Engineer: How does a small helical binder grip a site where greasy side chains, L123, L126, V128 and L137, sit among polar ones like N120, K133 and K141? The target is the antitoxin SocA-like Panacea domain-containing protein from Archaeoglobales.

Target sequence: MTGEDKRLSKLAKFVNLLREAKIHKFNINSFESRVRLQKYVYIAKEIFGMKFDYPFNLYLRGPYSSALADDYYKLPEFQGDLSKVRYDKNKFEKFKEFVKGKTPAELEVIATAHFVWERNKHLTNLGVYSKDKLEELVVKKVIDLKGDLTVGFRKIDENYVRNILKEVQAMT

The starting 64-residue binder: MSEKERLLEIIVRVMSRNSGMPEEEVRKKLKKELGKNYSLREARRILDSVDWLDEEFVRKALKS

Predicted complex (target, then binder):
């Protein structure tokens, strides 16, 4: 099995797990479906420690990996026996419990808050910013990046983002 | 003044503004934690992070 085949099998298995768990039915022809897959893979990889070899950078709709996009465009023609693909069932179950019932907007804020925190948390090691001060700056940055986003019937605010950041920090 | 030292002074100014801590105190704390063995690359990484979080610079960029 090639390295590409192994990587694609892992992604295809994860897509199937999302579908079987009724979390997400991936549709390559839907922009919103592609955005959701980016968020699910980001969260599974970066928050729950599932092994994926996709680097993420911050983009318009939150963390995004072009390597992941290259791979999911190959999935429609990929033929493999996914029943033999191994995955960390315990990590997937924790991931599943976390993401079930969350809207795309919630997932976007979660992924963005985690990315911004992880990128900048090293600043607390310099003796100037306290953890609380850095959290304040991160929350304001997430609002700056996502302030037009609506969760439910209200725009996100600093309290909402602060609660998300605390939740994410508790899981790492 | 070396490039590394010039970057540190910018970091001091931005962190002082965002924290409310006087620049001299910020400088003292940074020198204590970084010592003299930090690289130019590390100084640039710190500056990139500090600038990116700086709400004042982001607002100015968005208005231009």
């Amino acid at each position: 099995m090639t390295g590409e085949d192994k990587r694609l099998s892992k992604l295809a298995k994860f897509v199937n797990l999302l579908r079987e768990a009724k979390i997400h039915k991936f549709n390559i022809n839907s922009f919103e479906s592609r955005v959701r897959l980016q968020k699910y893979v980001y969260i599974a990889k970066e928050i729950f420690g599932m092994k994926f070899d996709y680097p993420f950078n911050l983009y318009l709709r939150g963390p995004y990996s072009s390597a992941l996009a290259d791979d999911y465009y190959k999935l429609p023609e990929f033929q493999g026996d996914l029943s033999k693909v191994r995955y960390d069932k315990n990590k997937f179950e924790k991931f599943k419990e976390f993401v079930k019932g969350k809207t795309p907007a919630e997932l976007e804020v979660i992924a963005t808050a985690h990315f911004v925190w992880e990128r900048n948390k090293h600043l607390t090691n310099l003796g100037v910013y306290s953890k609380d001060k850095l959290e304040e700056l991160v929350v304001k940055k997430v609002i700056d990046l996502k302030g037009d986003l609506t969760v439910g019937f209200r725009k996100i605010d600093e309290n909402y983002v602060r609660n998300i950041l605390k939740e994410v920090q508790a899981m790492t | 003044m070396s490039e590394k030292e010039r970057l540190l002074e910018i970091i001091v100014r931005v962190m002082s503004r965002n924290s409310g801590m006087p620049e001299e105190e910020v400088r003292k704390k940074l020198k204590k934690e970084l010592g003299k063995n930090y690289s130019l690359r590390e100084a640039r990484r710190i500056l990139d992070s500090v600038d990116w979080l700086d709400e004042e610079f982001v607002r100015k960029a968005l208005k231009s």

Analyst: It has to cover the nonpolar surface without stranding polar groups away from water. Every structure and binding effect we discuss is computed, not measured.

Engineer: The first swap is I46→G, in binder helix 3, where the isoleucine rests on target L126. Worth it?

Analyst: Probably not; binding is predicted to fall. No reliable pose emerges. Glycine removes the nonpolar side chain and may also loosen the helix.

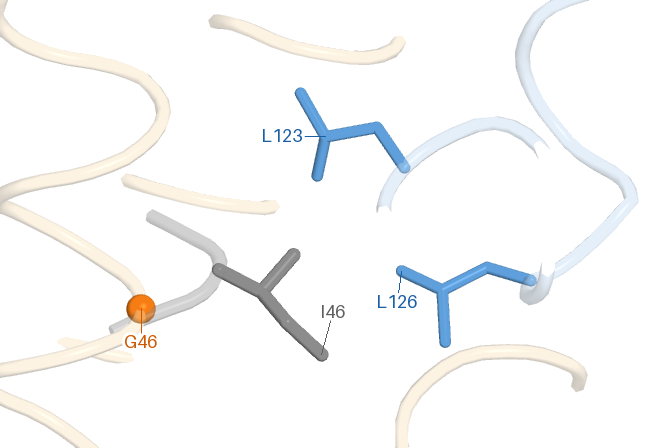
I46→G near target L123 and L126, with the old side chain gray, the new one orange and target residues blue. Throughout, dashed lines are the polar contacts of just the one model drawn; the description keeps to bonds found in a majority of the models.

Engineer: Quick question: does E33→W/S49→I improve binding? Binder E33, in helix 2, touches target L126, while S49, in helix 3, hydrogen-bonds to N120 and meets L123.

Analyst: No, predicted binding is worse, and the placement is uncertain. Isoleucine cannot make serine's hydrogen bond, though tryptophan's bulk could also be responsible.

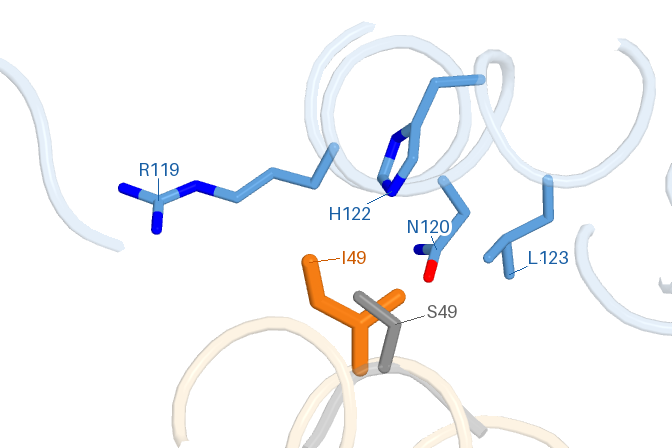
S49→I beside target R119, N120, H122 and L123.

Engineer: Does L53→Y/V58→Q leave binding unchanged? Binder L53, in helix 3, contacts target N120, L137 and K141; V58, in helix 4, grazes K141 and D144.

Analyst: No, it is expected to drop, with no dependable pose. Tyrosine may be too large for leucine's place, but the swaps aren't separated.

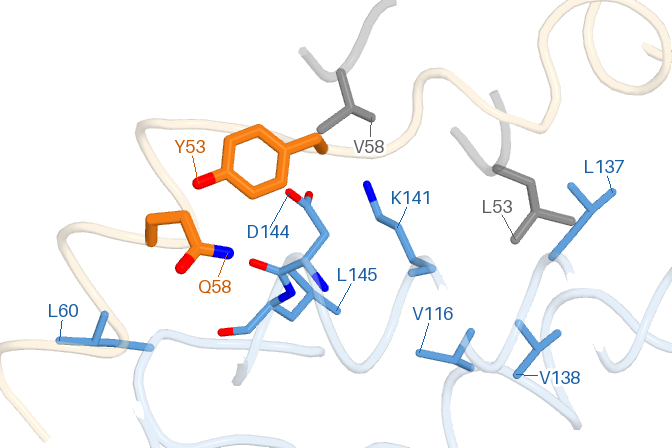
L53→Y/V58→Q on the earlier pose, near target V116, L137, K141 and D144.

Engineer: Is S49→T alone worth it? That is the serine bonded to target N120.

Analyst: Probably not; the prediction is weaker binding and an unsettled complex. Threonine keeps the hydroxyl, so its branching, shared with isoleucine, may crowd the site or strain the helix.

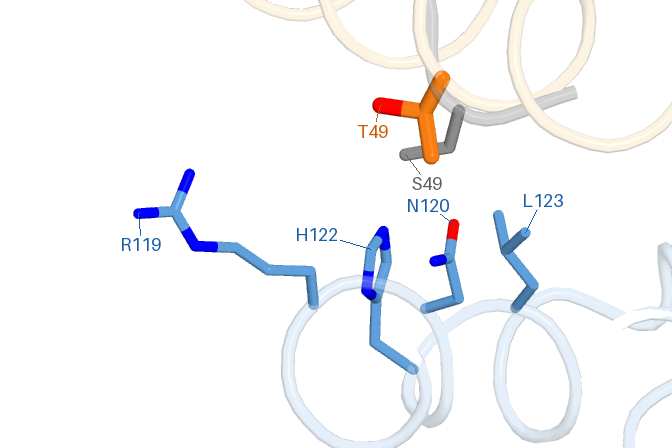
S49→T beside target N120, H122 and L123.

Engineer: Does R45→N/I46→Y help? These helix 3 residues lie against target H122 and L126, respectively.

Analyst: No, modelled binding declines, and the binder finds no clear position. Asparagine has less reach than arginine, and tyrosine is bulkier than isoleucine; either could matter.

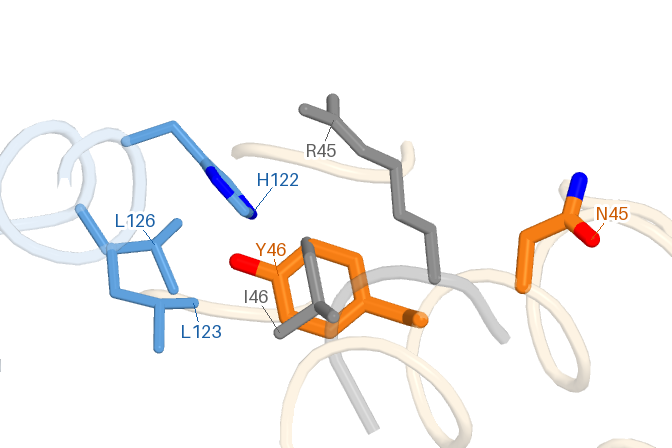
R45→N/I46→Y near target H122, L123 and L126.

Engineer: Does V14→R/V58→A leave binding unchanged? Binder V14, in helix 1, only brushes target Y129, and V58 skims K141 and D144.

Analyst: Yes, it is predicted to stay about the same. R14 still brushes Y129, and A58 has no lasting contact. Both positions seem peripheral, and we keep the starting design.

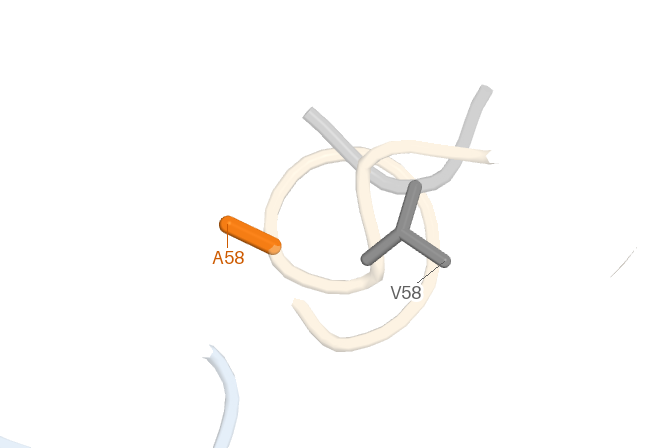
V58→A, with the old binder laid onto the new pose and no target residue close enough to draw.

Engineer: I'm thinking about V14→A/L53→R, replacing that valine by target Y129 and the leucine against N120, L137 and K141. Worth it?

Analyst: Probably not; a loss is predicted, without a trustworthy pose. I suspect the arginine, which would bring positive charge near K141 and nonpolar L137, but it isn't isolated.

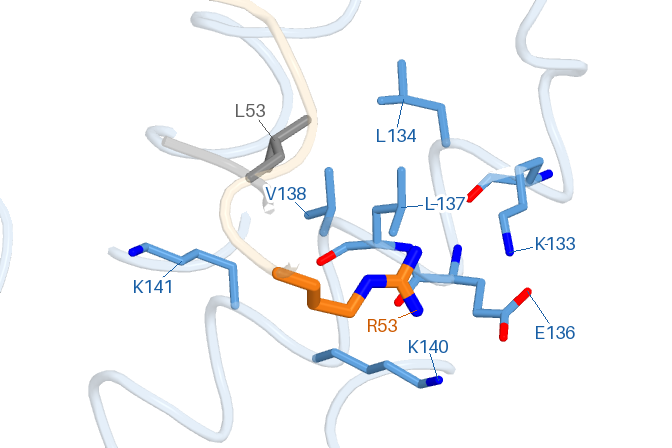
L53→R on the earlier pose, near target L134, L137, V138 and K141.

Engineer: Does S19→W/K29→R strengthen binding? Binder S19, in helix 1, meets target Y129, and K29, in helix 2, meets G127.

Analyst: No, computed binding weakens, and the docking is unclear. Tryptophan might not fit beside this target loop, although the pair can't assign blame.

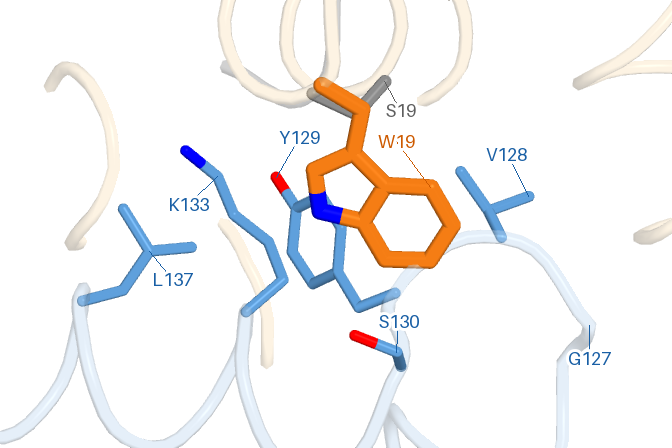
S19→W on the earlier pose, near target G127, V128 and Y129.

Engineer: Does N18→I leave binding unchanged? This helix 1 asparagine lies against target Y129, and its backbone hydrogen-bonds to K133.

Analyst: No, binding goes down in the prediction, and no firm pose remains. The position may need a polar or unbranched side chain.

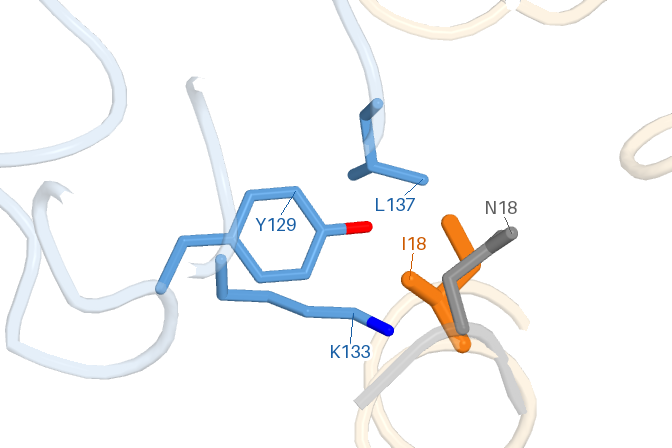
N18→I on the earlier pose, near target Y129, K133 and L137.

Engineer: Is N18→I/L53→W worth it? It changes both the asparagine by target Y129 and the leucine by L137.

Analyst: Probably not; binding is expected to fall, again with an unresolved pose. N18→I did that alone, so we learn only that tryptophan doesn't rescue it.

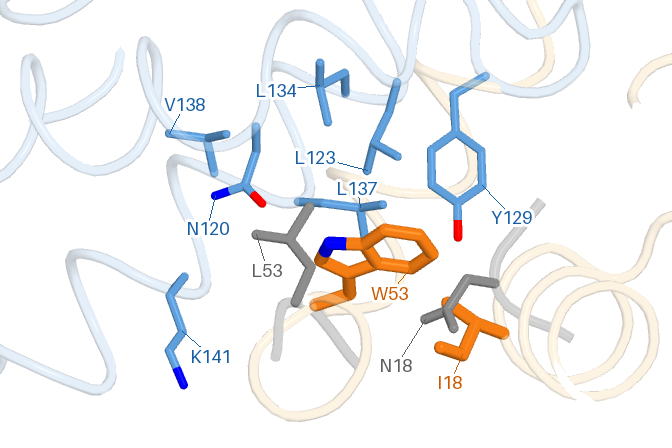
N18→I/L53→W on the earlier pose, near target N120, Y129, L137 and K141.

Engineer: Does E33→R/W52→F improve binding? Binder E33 touches target L126. W52, in helix 3, sits among L58, V116, R119, K141 and L145, with a backbone hydrogen bond to K141.

Analyst: Yes, predicted binding goes up, making this the best design so far. R33 keeps L126 and hydrogen-bonds to the backbone of target N125. F52 retains tryptophan's contacts except L145, while binder L53 loses K141. The added bond or the smaller ring could explain the gain; both swaps carry forward.

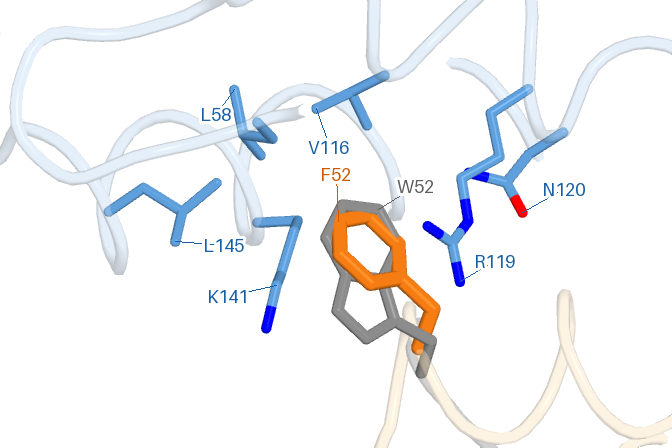
W52→F among target L58, V116, R119, K141 and L145.

Engineer: Does F52→Y leave binding unchanged? That ring now nestles against target L58, V116, R119 and K141.

Analyst: No, it is predicted to decline, and the pose becomes doubtful. The only addition is a hydroxyl, which may lack room or a partner in this largely nonpolar pocket.

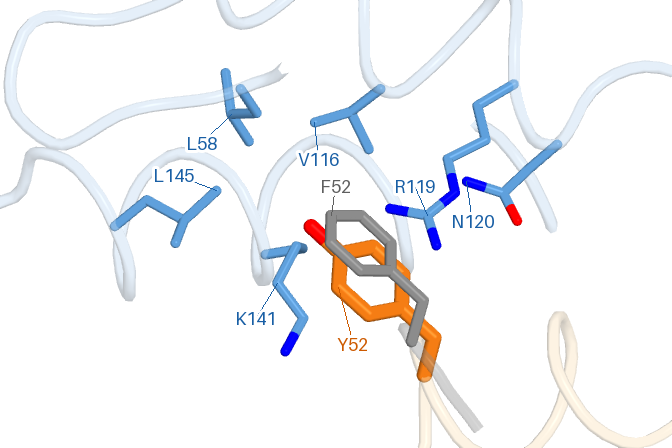
F52→Y among target L58, V116, R119 and K141.

Engineer: Is E55→D worth it? This helix 4 glutamate forms a salt bridge with target K141.

Analyst: Probably not; weaker binding is expected. D55 hydrogen-bonds to target Y129 instead. Binder M15 shifts from Y129 to G127, V50 picks up Y129, and N18 trades its bonds to Y129 and K133 for one to the V128 backbone. Perhaps the shorter acid can't reach K141, letting the interface rearrange.

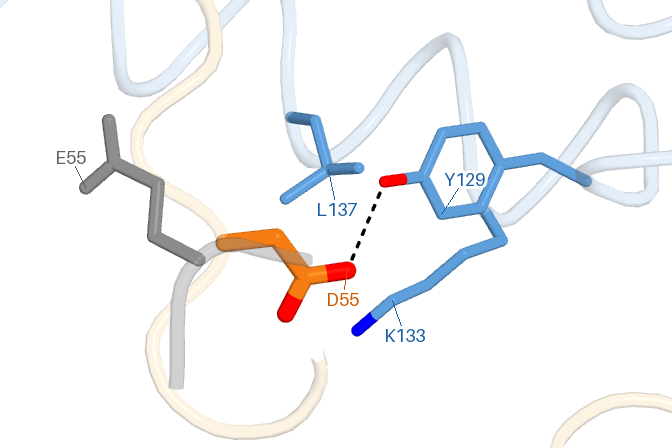
E55→D near target Y129, K133 and L137, with the old binder laid onto the new pose.

Engineer: Does N18→H help? In the best design so far, N18 touches and hydrogen-bonds to target Y129, and its backbone bonds to K133.

Analyst: Yes, modelled binding rises, and H18 carries forward. It keeps those interactions and adds target L137, though binder K29 loses G127. The ring plausibly offers more contact surface while still hydrogen-bonding, which isoleucine's side chain couldn't do.

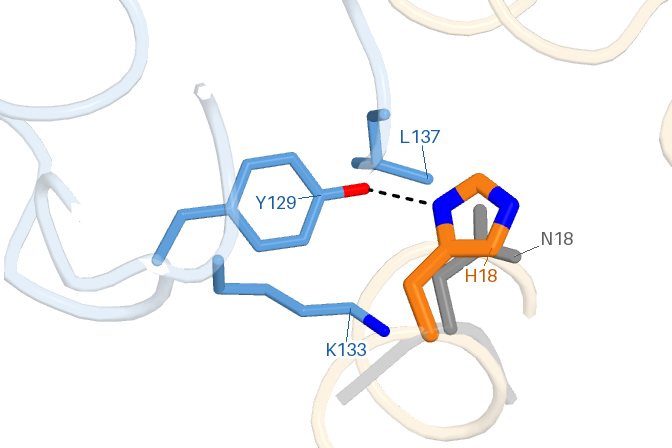
N18→H beside target Y129, K133 and L137.

Engineer: Does M15→I leave binding unchanged? The methionine, in helix 1, leans on target V128 and Y129.

Analyst: No, a large drop is predicted. I15 touches the same residues, and binder K29 gains V128, so the contacts don't explain it. Flexible methionine may simply fit better.

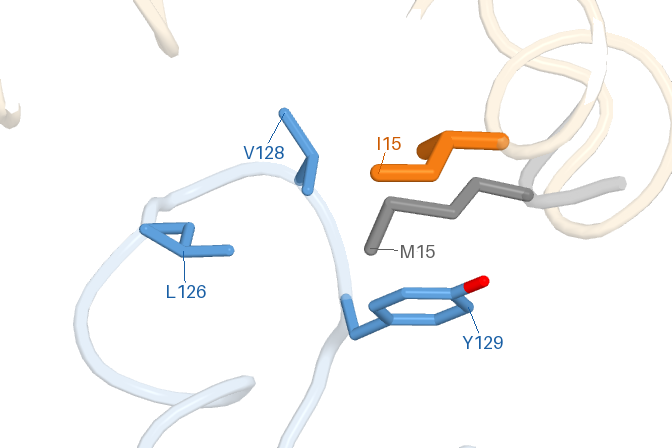
M15→I near target L126, V128 and Y129.

Engineer: What about I46→E/L53→D? Binder I46 covers target L126, and L53 now meets N120, L137 and V138. Worth it?

Analyst: Probably not; binding is predicted to fall sharply, leaving no credible pose. Both swaps put charge against nonpolar surface, where shedding water is likely costly.

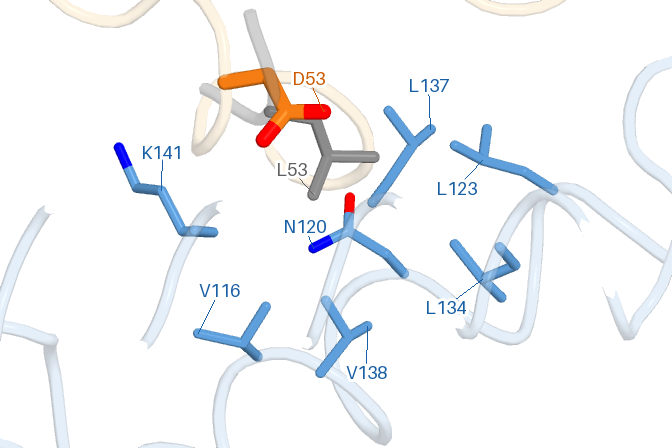
L53→D near target N120, L123, L137 and V138.

Engineer: Does L34→I improve binding? This helix 2 leucine now just grazes target L126.

Analyst: No, computed binding is far worse. I34 makes no persistent target contact. Losing so light a touch hardly explains that; earlier branching might disturb the binder's own helix packing.

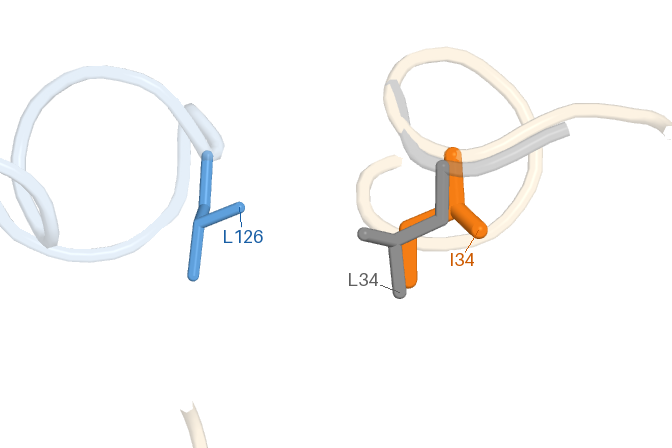
L34→I near target L126.

Engineer: Does K29→R/F57→A leave binding unchanged? Binder K29 now only skims target L126, G127 and V128, and F57, in helix 4, has no stable target contact.

Analyst: No, a large gain is predicted, and both swaps carry forward. R29 lies against G127 and hydrogen-bonds to its backbone. A57 stays off the target, and binder M21 loses V128. The new bond is a plausible cause, but alanine could act indirectly. K29→R also appeared in the weaker round with S19→W, so context seems to matter.

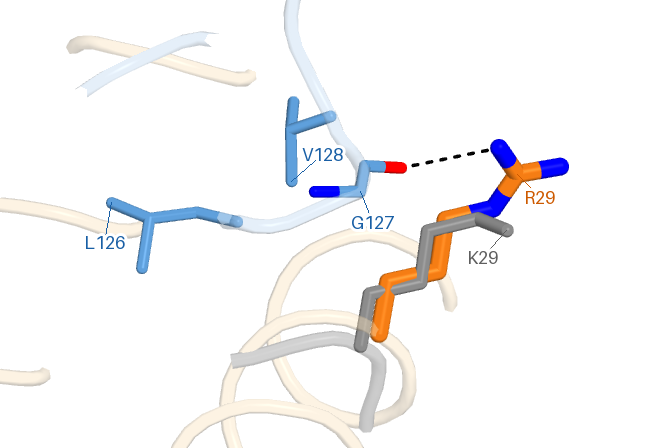
K29→R beside target L126, G127 and V128.

Engineer: Is H18→N/V50→T worth it? Binder H18 engages target Y129, L137 and K133, and V50, in helix 3, touches L123.

Analyst: Probably not; predicted binding falls steeply. N18 keeps histidine's contacts, while T50 loses hold of L123. A hydroxyl may suit that greasy spot poorly, but asparagine already trailed histidine, so both could contribute.

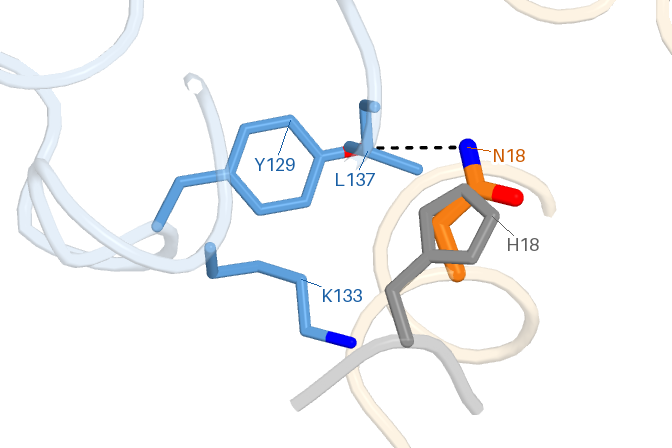
H18→N beside target Y129, K133 and L137.

Engineer: Which design comes out best overall?

Analyst: The one with N18→H/K29→R/E33→R/W52→F/F57→A. It is predicted to bind far better than the start, with a confidently modelled interface.

Its sequence: MSEKERLLEIIVRVMSRHSGMPEEEVRKRLKKRLGKNYSLREARRILDSVDFLDEEAVRKALKS

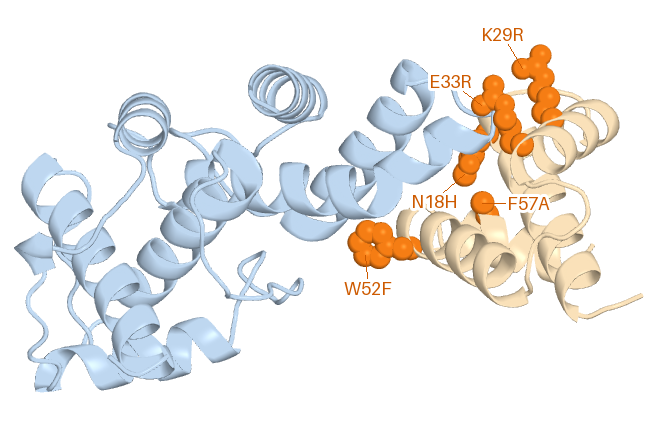
The final complex, with the target pale blue, the binder pale orange and side chains that differ from the start as orange spheres.

Engineer: So what does this target want from a binder?

Analyst: The predictions favor nonpolar cover with well-placed hydrogen bonds. Binder M15, V26 and L30 surround target V128, I46 covers L126, V50 meets L123, and L53 reaches L137 and V138. F52 supplies a plain aromatic ring beside target L58 and V116.

Among polar positions, they favor histidine at binder 18 for target Y129, a small serine at 49 for N120 and H122, and glutamate over aspartate at 55. Arginines at 29 and 33 reach the target backbone at G127 and N125, though each arrived with another swap.

They argue against isoleucine at binder 15, 18 or 34, glycine at 46, branching at 49 and tyrosine at 52. Less certainly, because those swaps came paired, they disfavor charge or extra bulk at 46 and 53 and a hydroxyl at 50.